User: The target is gamma-aminobutyric acid receptor-associated protein.
Target sequence: MKFVYKEEHPFEKRRSEGEKIRKKYPDRVPVIVEKAPKARIGDLDKKKYLVPSDLTVGQFYFLIRKRIHLRAEDALFFFVNNVIPPTSATMGQLYQEHHEEDFFLYIAYSDESVYGL
Starting antibody, heavy and light variable domains, each chain numbered sequentially: VH: QVQLVQSGAEVKKPGASVKVSCKASGYFFGLYAISWVRQAPGQGIEWMGWIDPASGHTNYAQKVQGRVTMTTDRSTSTAYMDLRSLRSDDTAVYYCARAEPEMIGFKVVDFGLDVWGQGTTVTVSS VL: DVVMTQSPLSLPVTLGQPASISCRSSQSLVDSDGINYLNWFQQRPGQSPRRLIYKASNRASGVPDRFSGSGSGTDFTLKISRVEAEDVGFYYCMQNFDEPPTFGGGTKVEIK

Folding the sequences together gives this model.
């Protein structure tokens, strides 16, 4: 998956930041959230999040819905490594399974259930 | 709606302690830090410190270091600020405000102050 | 600590006219992504502060569009395009770039 954050920040800088944040705040996980390509959905006002490990994916959906001003009927899907994560998972579980070598978890969001559509 | 509701006004004597509560509702409590600030009569706003409910991490302003303790109870979504050894110049309105953690490089700063409590007047007089 | 200096300290205004408040920081508040960590707060008489502007220029939810923020680095401005009676009170800038967070001394806006 393509992330603008990776294009704008060199790997060594991201890794140093992510590693230091995880060491200082072990009960939180650093997450990059970006709109999927071609998604017809609102933009986020912020892409870097430091969330509690025990926050569920469902609770994070609610946060993102509010930040992009979605109505109750509007669809929202998350993608982690091209897969939709289960809403009952915690952000800590997602981080453990899917964090990248720079110590960040990367999530794309879309109005479509298939990435890139 | 996001709300922060604080405990009622307090009148204290010098040397006493005060504990102000701040009950949060309408959001996942651990997601945001809680900052405490105060405003003496006719004065500007002074930051006192913050607490991260997810980690228990605190950071206190130098002026109150050693006299203040900030805690949270995640089961009740409540933050507390305990100020000890009160002096007359601690007379102020005390506010809690929630702060979204911001990652700036390799540091984290917790002070957006996007939602404020209604304030708690603490009067210290003999 | 980052020192925040507001001017003017007192700003008498005429209803319906524009108002402008300046805030200067002792160091740059911009990060490597070009984000300025500067906030503006309004405190009406007898009320708690509320956030008007975050990240120098973004209006907080529910804030009328007559309020706007601008500036970068060390110099920031809050503008009220047409002052209304409800705009009376104190205005504070605050930096959230470096620890500890610090406030300007405040600007009192009053109707003359």
């Amino acid at each position: 998956m393509k992330f603008v954050y990776k294009e704008e920040h060199p790997f060594e800088k991201r890794r140093s930041e992510g590693e230091k944040i995880r060491k200082k705040y072990p009960d939180r996980v650093p997450v990059i959230v970006e709109k999927a390509p071609k998604a017809r959905i609102g933009d986020l006002d912020k892409k870097k999040y430091l969330v509690p490990s025990d926050l569920t994916v469902g609770q994070f959906y609610f946060l993102i819905r509010k930040r992009i001003h979605l109505r109750a009927e509007d669809a929202l899907f998350f993608f982690v490594n091209n897969v939709i994560p289960p809403t009952s998972a915690t952000m800590g579980q997602l981080y453990q399974e899917h964090h990248e070598e720079d110590f960040f978890l990367y999530i794309a969001y879309s109005d479509e259930s298939v990435y890139g559509l | 709606q996001v709300q922060l509701v604080q405990s009622g006004a307090e009148v204290k004597k010098p040397g006493a302690s005060v504990k102000v509560s701040c009950k949060a509702s309408g959001y996942f409590f651990g997601l945001y830090a809680i900052s405490w600030v105060r405003q003496a009569p006719g004065q500007g706003i002074e930051w006192m410190g913050w607490i991260d409910p997810a980690s228990g991490h605190t950071n206190y302003a130098q002026k109150v270091q050693g006299r203040v303790t900030m805690t949270t109870d995640r089961s009740t979504s409540t933050a507390y600020m305990d100020l000890r050894s009160l002096r007359s110049d601690d007379t102020a309105v005390y506010y809690c405000a929630r702060a979204e953690p911001e990652m700036i490089g390799f540091k984290v700063v917790d002070f957006g102050l996007d939602v404020w409590g209604q304030g708690t007047t603490v009067t210290v007089s003999s | 600590d980052v020192v925040m200096t507001q001017s003017p300290l007192s700003l008498p205004v005429t209803l319906g006219q524009p108002a402008s408040i300046s805030c200067r920081s002792s160091q740059s508040l911009v990060d490597s992504d070009g984000i300025n960590y500067l906030n503006w707060f309004q405190q009406r008489p007898g009320q708690s502060p509320r956030r008007l502007i975050y990240k120098a220029s973004n209006r907080a939810s529910g804030v009328p569009d007559r309020f706007s923020g601008s500036g970068s680095g060390t110099d920031f401005t809050l503008k009220i395009s047409r002052v209304e009676a409800e705009d009376v009170g104190f205005y504070y800038c605050m930096q959230n770039f470096d620890e500890p967070p610090t406030f300007g001394g405040g600007t009192k806006v009053e109707i003359k």
Every structure and binding effect discussed here is computed, not measured. Take a first mutant with two replacements, heavy-chain Asp52→Asn and light-chain Asp33→Phe. Claim: it is a better binder than the starting design, our first reference. Agree or disagree?

Advisor: In the reference, heavy-chain Asp52, in CDR2, packs against the target's Arg28 and forms a salt bridge with it. Light-chain Asp33, in CDR1, hydrogen-bonds to the target's His9 but sits near Glu8, a like charge. Disagree: the mutant is predicted to bind far worse, so the reference stands. The model cannot place the new side chains with confidence, so their contacts can't be read. Losing the negative charge opposite Arg28 may contribute, but the two replacements aren't separated here.

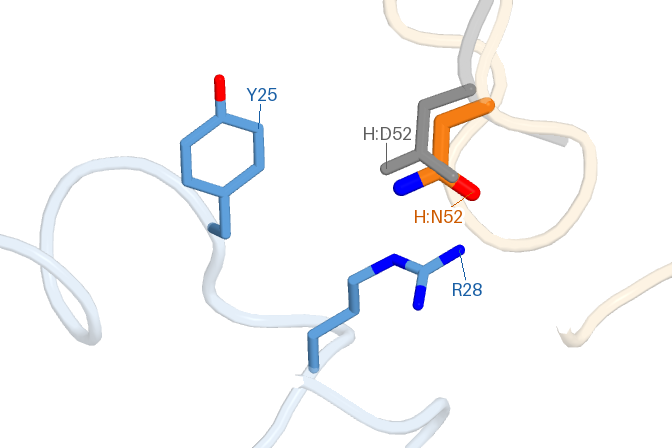
Heavy-chain Asp52→Asn near target Tyr25 and Arg28, laid onto the earlier design's pose; old side chain gray, new one orange, target residues blue. Here and below, any dashes link polar atoms that lie close in one sampled model; the text counts only contacts that most of the models share.

User: Now light-chain Asp33→Glu alone. Does it compromise binding relative to the reference?

Advisor: The residue being replaced is the same Asp33, with its hydrogen bond to the target's His9 and its uneasy closeness to Glu8. No, the mutant is predicted to match the reference, which is kept. Glu33 still hydrogen-bonds to His9, while heavy-chain Pro101 loses a backbone hydrogen bond to the target's Lys46. Glu has the same charge and similar polarity, which probably explains the small effect.

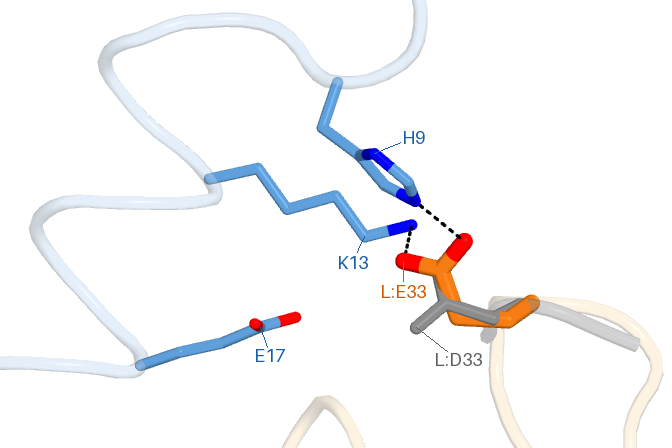
Light-chain Asp33→Glu with target His9, Lys13 and Glu17.

User: Next, heavy-chain Phe106→Glu together with light-chain Ser32→Asp. Tell me what the pair does to affinity for the target.

Advisor: Heavy-chain Phe106, in CDR3, packs on the target's Glu17 and Lys20. Light-chain Ser32, in CDR1, hydrogen-bonds to the target's Lys13. The pair is predicted to raise affinity, and this mutant becomes the new reference. Glu106 keeps the packing and adds a salt bridge to Lys20 and a hydrogen bond to Ser16; Asp32 forms a salt bridge with Lys13. Both replacements put a negative charge beside a lysine, a likely reason for the gain, though their shares can't be divided.

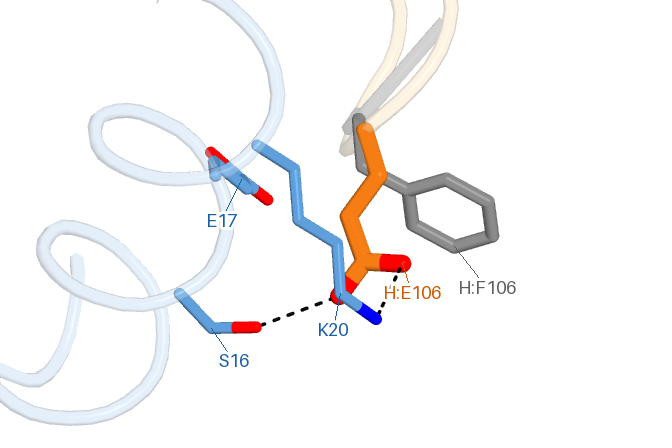
Heavy-chain Phe106→Glu with target Ser16, Glu17 and Lys20.

User: From that reference, consider three heavy-chain replacements: Gly30→Tyr, Met103→Ile and Glu106→Pro. Do they favour or disfavour binding?

Advisor: Gly30, in CDR1, offers a backbone hydrogen bond to the target's Arg28. Met103, in CDR3, packs on Ile21, Pro30, Lys48 and Leu50, and Glu106 has the contacts just described. Together the replacements are predicted to disfavour binding strongly, and the reference is unchanged. Tyr30 keeps the backbone bond, packs on Pro52 and Leu55, and hydrogen-bonds to Gln59. Ile103 exchanges Leu50 for Tyr49. Pro106 has no steady contact with the target. Proline can't replace glutamate's charge beside Lys20, which may matter most, but the combination leaves that unproven.

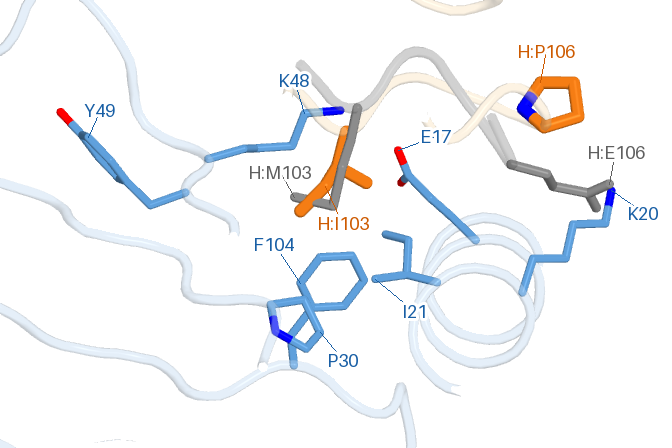
Heavy-chain Met103→Ile and Glu106→Pro with target Glu17, Lys20, Ile21, Pro30, Lys48, Tyr49 and Phe104.

User: Heavy-chain Asp52→Tyr, on its own. After this replacement, how well does the antibody bind?

Advisor: Asp52 still packs on the target's Arg28 and pairs with it in a salt bridge. The mutant probably binds far less well than before, by prediction, and is dropped. Tyr52 packs on Arg28 but cannot form the salt bridge. Nearby, heavy-chain Leu31 loses its backbone hydrogen bond to Arg28, and Ala54 its packing there. An aromatic ring in place of a negative charge seems a poor exchange opposite this arginine.

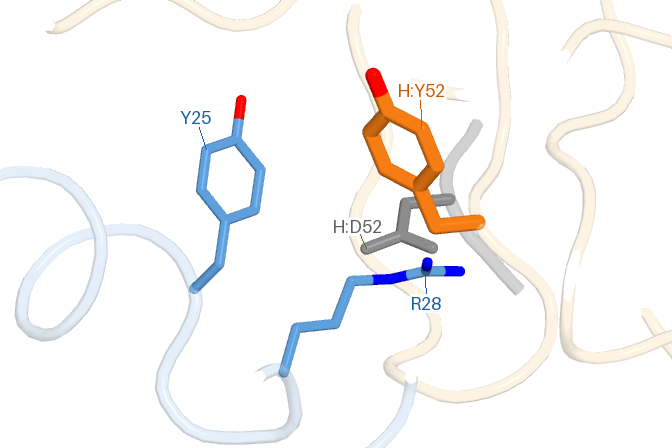
Heavy-chain Asp52→Tyr with target Tyr25 and Arg28.

User: Compare the reference with a mutant carrying heavy-chain Gly30→Glu and Gly105→Phe. Which binds the target more tightly?

Advisor: Gly30 supplies its backbone hydrogen bond to the target's Arg28; Gly105, in CDR3, only grazes Glu17. The reference is predicted to bind more tightly, so it stays. Glu30 keeps the backbone bond but brings its negative charge close to the target's Asp54, while Phe105 packs on Lys13. Repulsion from Asp54 is a plausible cause, though Phe105 may share the blame.

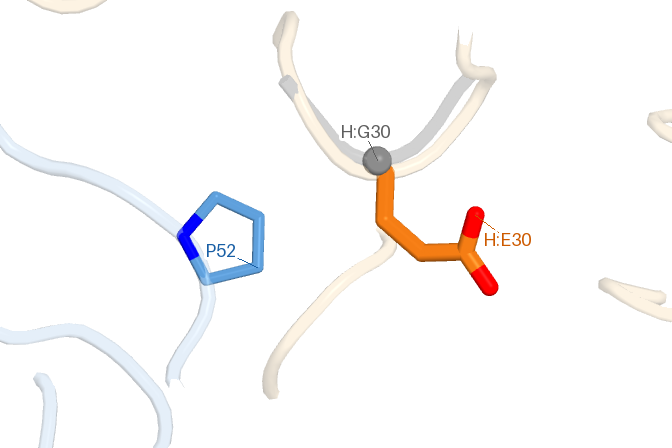
Heavy-chain Gly30→Glu beside target Pro52.

User: Three more on the heavy chain: Ser55→Leu, His57→Asp and Glu106→Phe. Claim: this mutant is a better binder than the reference. Agree or disagree?

Advisor: Ser55, in CDR2, lightly touches the target's Tyr25 and Asp27, and His57, in the same loop, packs on Tyr25. Glu106 holds its salt bridge to Lys20 and hydrogen bond to Ser16. Disagree; the prediction is much worse binding, and the reference remains. Leu55 packs on Tyr25, Pro26 and Asp27, Asp57 makes only slight contact with Tyr25, and Phe106 packs on Ser16, Glu17 and Lys20. Phe106 has no charge to pair with Lys20, which may explain part of the loss; the other two replacements can't be excluded.

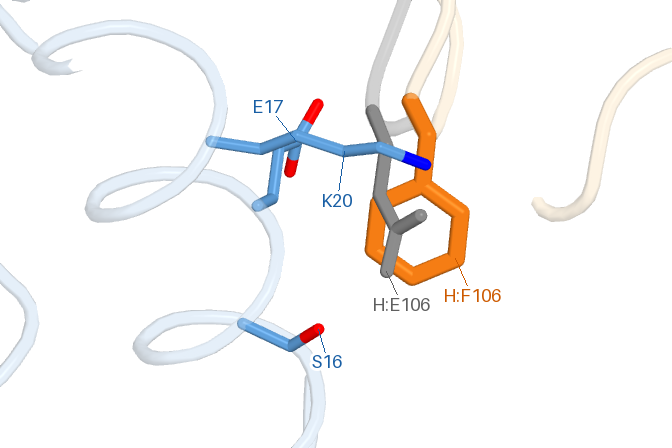
Heavy-chain Glu106→Phe with target Ser16, Glu17 and Lys20.

User: Does heavy-chain Val108→Trp with light-chain Asp33→His compromise binding relative to the reference?

Advisor: Heavy-chain Val108, in CDR3, packs on the target's Tyr25 and Leu50, and light-chain Asp33 hydrogen-bonds to His9. Yes, the pair is predicted to compromise it, and the reference carries on. Trp108 keeps both contacts and adds Arg28; His33 packs on His9 instead of hydrogen-bonding to it. Heavy-chain Glu106 also loses its hydrogen bond to Ser16 and its packing on Glu17. Lost polar contacts may outweigh the tryptophan's extra packing, but the contacts don't show which replacement is responsible.

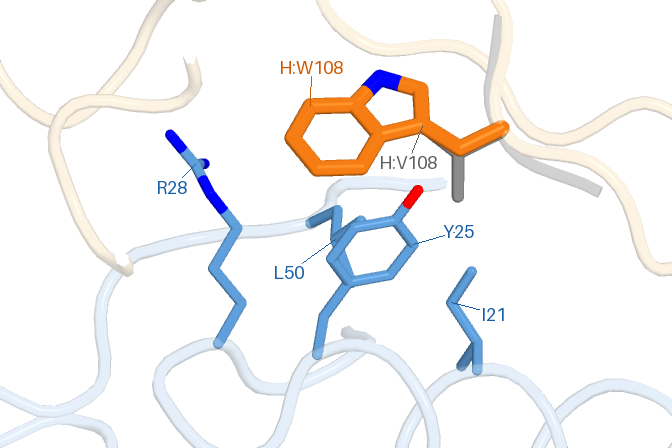
Heavy-chain Val108→Trp with target Ile21, Tyr25, Arg28 and Leu50.

User: Tell me what heavy-chain Pro101→Ile does to affinity for the target.

Advisor: Pro101, in CDR3, makes only light contact with the target's Arg28, Lys46 and Leu50. The replacement is predicted to raise affinity, and this single mutant becomes the new reference. Ile101 packs properly on Arg28 and Leu50. Around it, heavy-chain Glu102 gains packing on Lys46 and Met103 on Tyr49, while Glu100 loses packing on Lys46. A greasy side chain against Leu50 is the likely benefit.

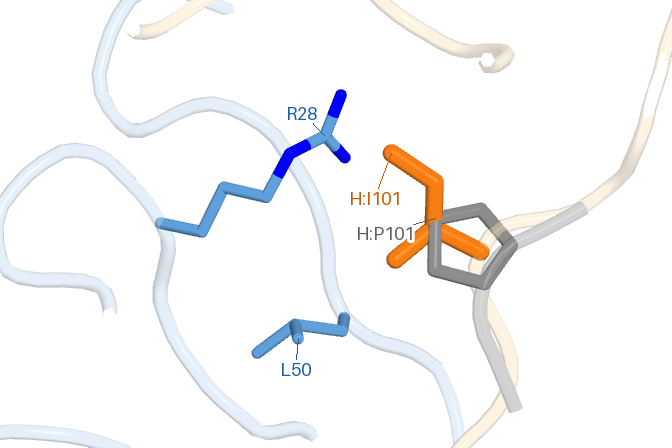
Heavy-chain Pro101→Ile with target Arg28 and Leu50.

User: Beside it, does heavy-chain Glu100→Leu favour or disfavour binding?

Advisor: Glu100, in CDR3, forms salt bridges with the target's Lys46 and Arg67. Its replacement is predicted to disfavour binding, so the reference holds. Leu100 only brushes Arg67. New polar contacts appear elsewhere, including a salt bridge from light-chain Lys55 to the target's Asp45, but they evidently don't compensate in the prediction. An uncharged leucine cannot pair with two positive residues, the probable reason.

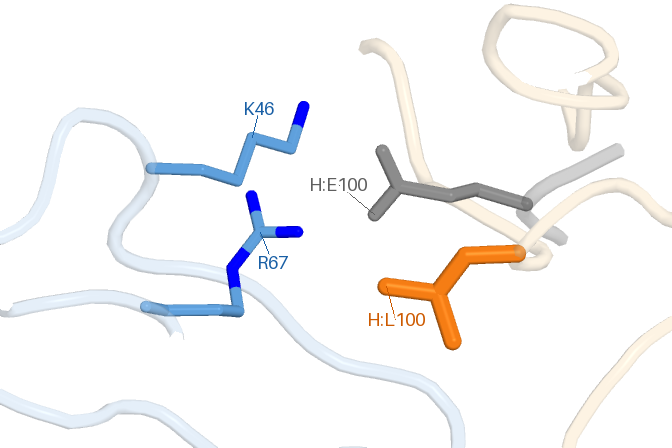
Heavy-chain Glu100→Leu with target Lys46 and Arg67.

User: And heavy-chain Glu100→Asp? How well does the antibody bind after that?

Advisor: The starting point is again Glu100, bridging the target's Lys46 and Arg67. Probably about as well as before, according to the prediction, and the reference is retained. Asp100 keeps both salt bridges. Small gains and losses elsewhere, such as a new backbone hydrogen bond from Ile101 to Lys46 and a lost one from Glu106 to Ser16, leave no clear net effect. Retained negative charge likely accounts for the tie.

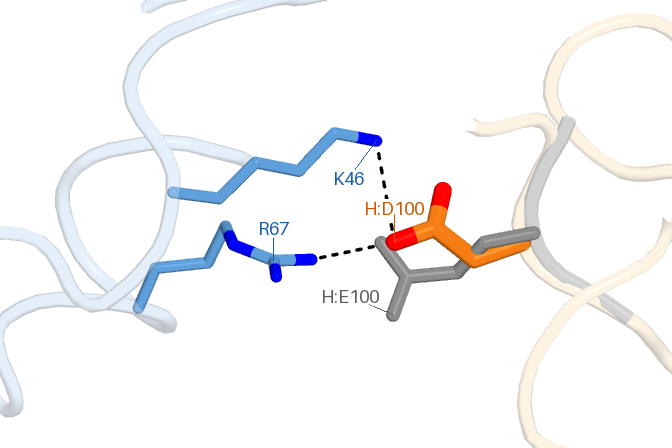
Heavy-chain Glu100→Asp with target Lys46 and Arg67.

User: Compare heavy-chain His57→Asp, now alone, with the reference. Which binds the target more tightly?

Advisor: In this reference His57 merely skims the target's Lys24. Neither; the two are predicted to be equivalent, and the reference is kept. Asp57 finds no steady partner on the target, and Met103 loses its packing on Tyr49. Since His57 contributed little contact, there was probably little to lose.

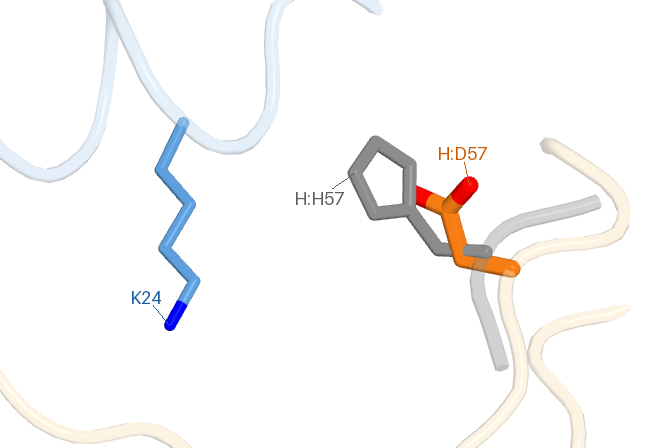
Heavy-chain His57→Asp near target Lys24.

User: Consider heavy-chain Leu31→Phe and His57→Val with light-chain Pro101→Ala. Claim: this mutant is a better binder than the reference. Agree or disagree?

Advisor: Heavy-chain Leu31, in CDR1, packs on the target's Leu63 and gives a backbone hydrogen bond to Arg28. His57 still only skims Lys24, and light-chain Pro101, in CDR3, has no steady contact. Agree: it is predicted to bind better, and it becomes the new reference. Phe31 keeps the backbone bond and packs on Val51, Leu55, Phe60 and Leu63; Val57 packs on Tyr25; light-chain Ala101 still touches nothing steadily. The larger aromatic side chain among hydrophobic residues is a likely contributor, but the replacements weren't tested apart.

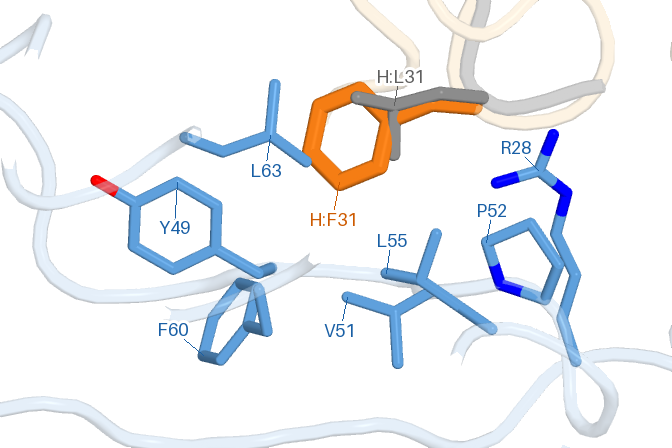
Heavy-chain Leu31→Phe with target Arg28, Tyr49, Val51, Pro52, Leu55, Phe60 and Leu63.

User: Does heavy-chain Val57→Lys with Ile104→Pro compromise binding relative to that reference?

Advisor: Val57 packs on the target's Tyr25, while Ile104, in CDR3, has no steady contact. No, the mutant is predicted to match the reference, which stays in place. Lys57 also packs on Tyr25, and Pro104 remains without a steady partner. Preserved contact at position 57 fits the tie.

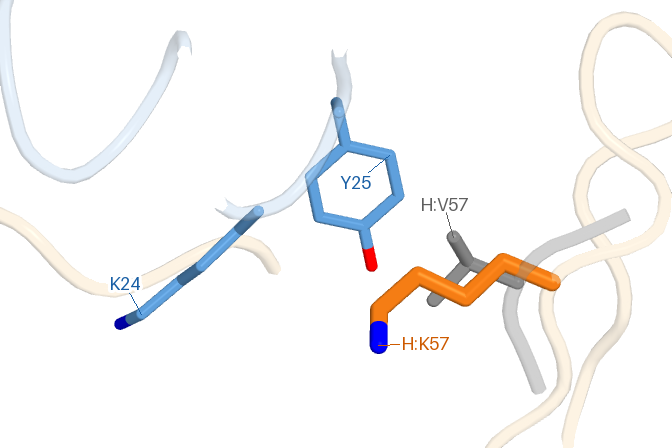
Heavy-chain Val57→Lys with target Lys24 and Tyr25.

User: Tell me what heavy-chain Phe28→Val, Ala54→Tyr and Gly105→Pro do to affinity together.

Advisor: Phe28, in CDR1, packs on the target's Gln59, Phe62 and Leu63. Ala54, in CDR2, packs on Arg28 and Pro52, and Gly105 lightly touches Glu17, Ile21 and Lys48. The trio is predicted to lower affinity greatly, so the reference survives. Val28 only grazes Leu55. Tyr54 actually gains contacts, packing on Asp27, Arg28, Pro52 and Asp54 and hydrogen-bonding to Asp54; Pro105 just touches Glu17. The smaller Val28 gives up hydrophobic packing, a possible cause, but the trio doesn't isolate it.

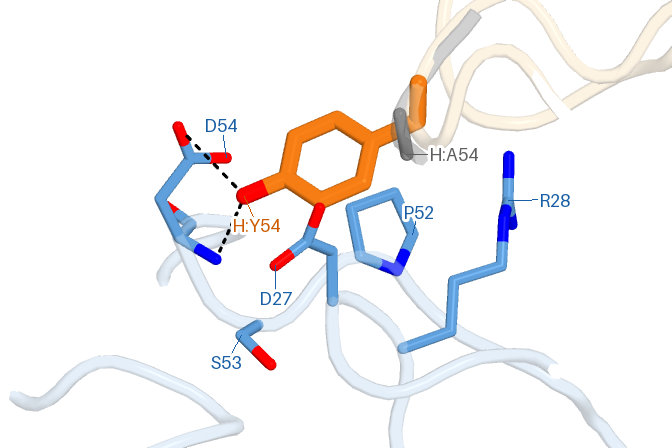
Heavy-chain Ala54→Tyr with target Asp27, Arg28, Pro52, Ser53 and Asp54.

User: Which design is the overall best, then, and what does this target want from a binder?

Advisor: The best is the mutant with heavy-chain Phe31 and Val57 and light-chain Ala101, which also carries heavy-chain Glu106 and Ile101 and light-chain Asp32 from earlier rounds. It is predicted to bind far better than the starting antibody; whether it really binds is unknown.
Final design: VH: QVQLVQSGAEVKKPGASVKVSCKASGYFFGFYAISWVRQAPGQGIEWMGWIDPASGVTNYAQKVQGRVTMTTDRSTSTAYMDLRSLRSDDTAVYYCARAEIEMIGEKVVDFGLDVWGQGTTVTVSS VL: DVVMTQSPLSLPVTLGQPASISCRSSQSLVDDDGINYLNWFQQRPGQSPRRLIYKASNRASGVPDRFSGSGSGTDFTLKISRVEAEDVGFYYCMQNFDEPATFGGGTKVEIK

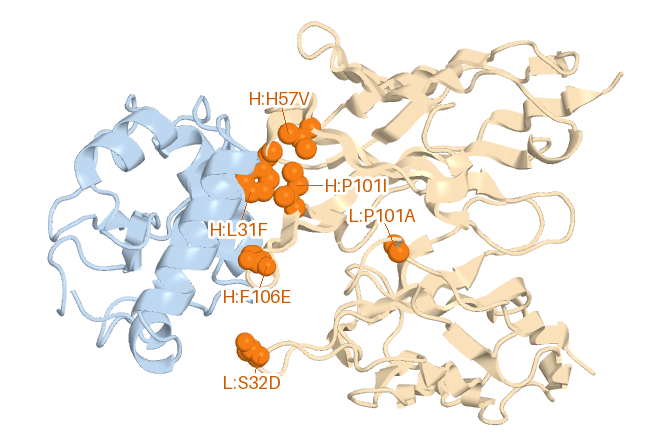
The whole final complex, target pale blue and binder pale orange, with the side chains that differ from the start as orange spheres.

The predictions favor negative charge facing the target's basic residues. Keep heavy-chain Asp52 opposite Arg28: tyrosine alone is costly there, and asparagine fails in a pair. At heavy-chain 100, either acid serves Lys46 and Arg67, but leucine does not. Glu at heavy-chain 106 and Asp at light-chain 32 suit Lys20 and Lys13, though they were only tested together, and the later losses at 106 came in combinations.

Hydrophobic side chains suit the greasy patches. Ile at heavy-chain 101 helps by itself against Leu50. Phe at heavy-chain 31 looks well placed among Val51, Leu55, Phe60 and Leu63, and keeping Phe28 and Met103 seems prudent, but none of these was isolated. Heavy-chain 57 is tolerant, and light-chain 33 accepts either acid.

Avoid stripping acids away from Arg28, Lys46 and Arg67, and be wary of adding one near Asp54. Extra contacts alone are no guarantee: Trp108 and Tyr54 both gained some in mutants predicted to bind worse.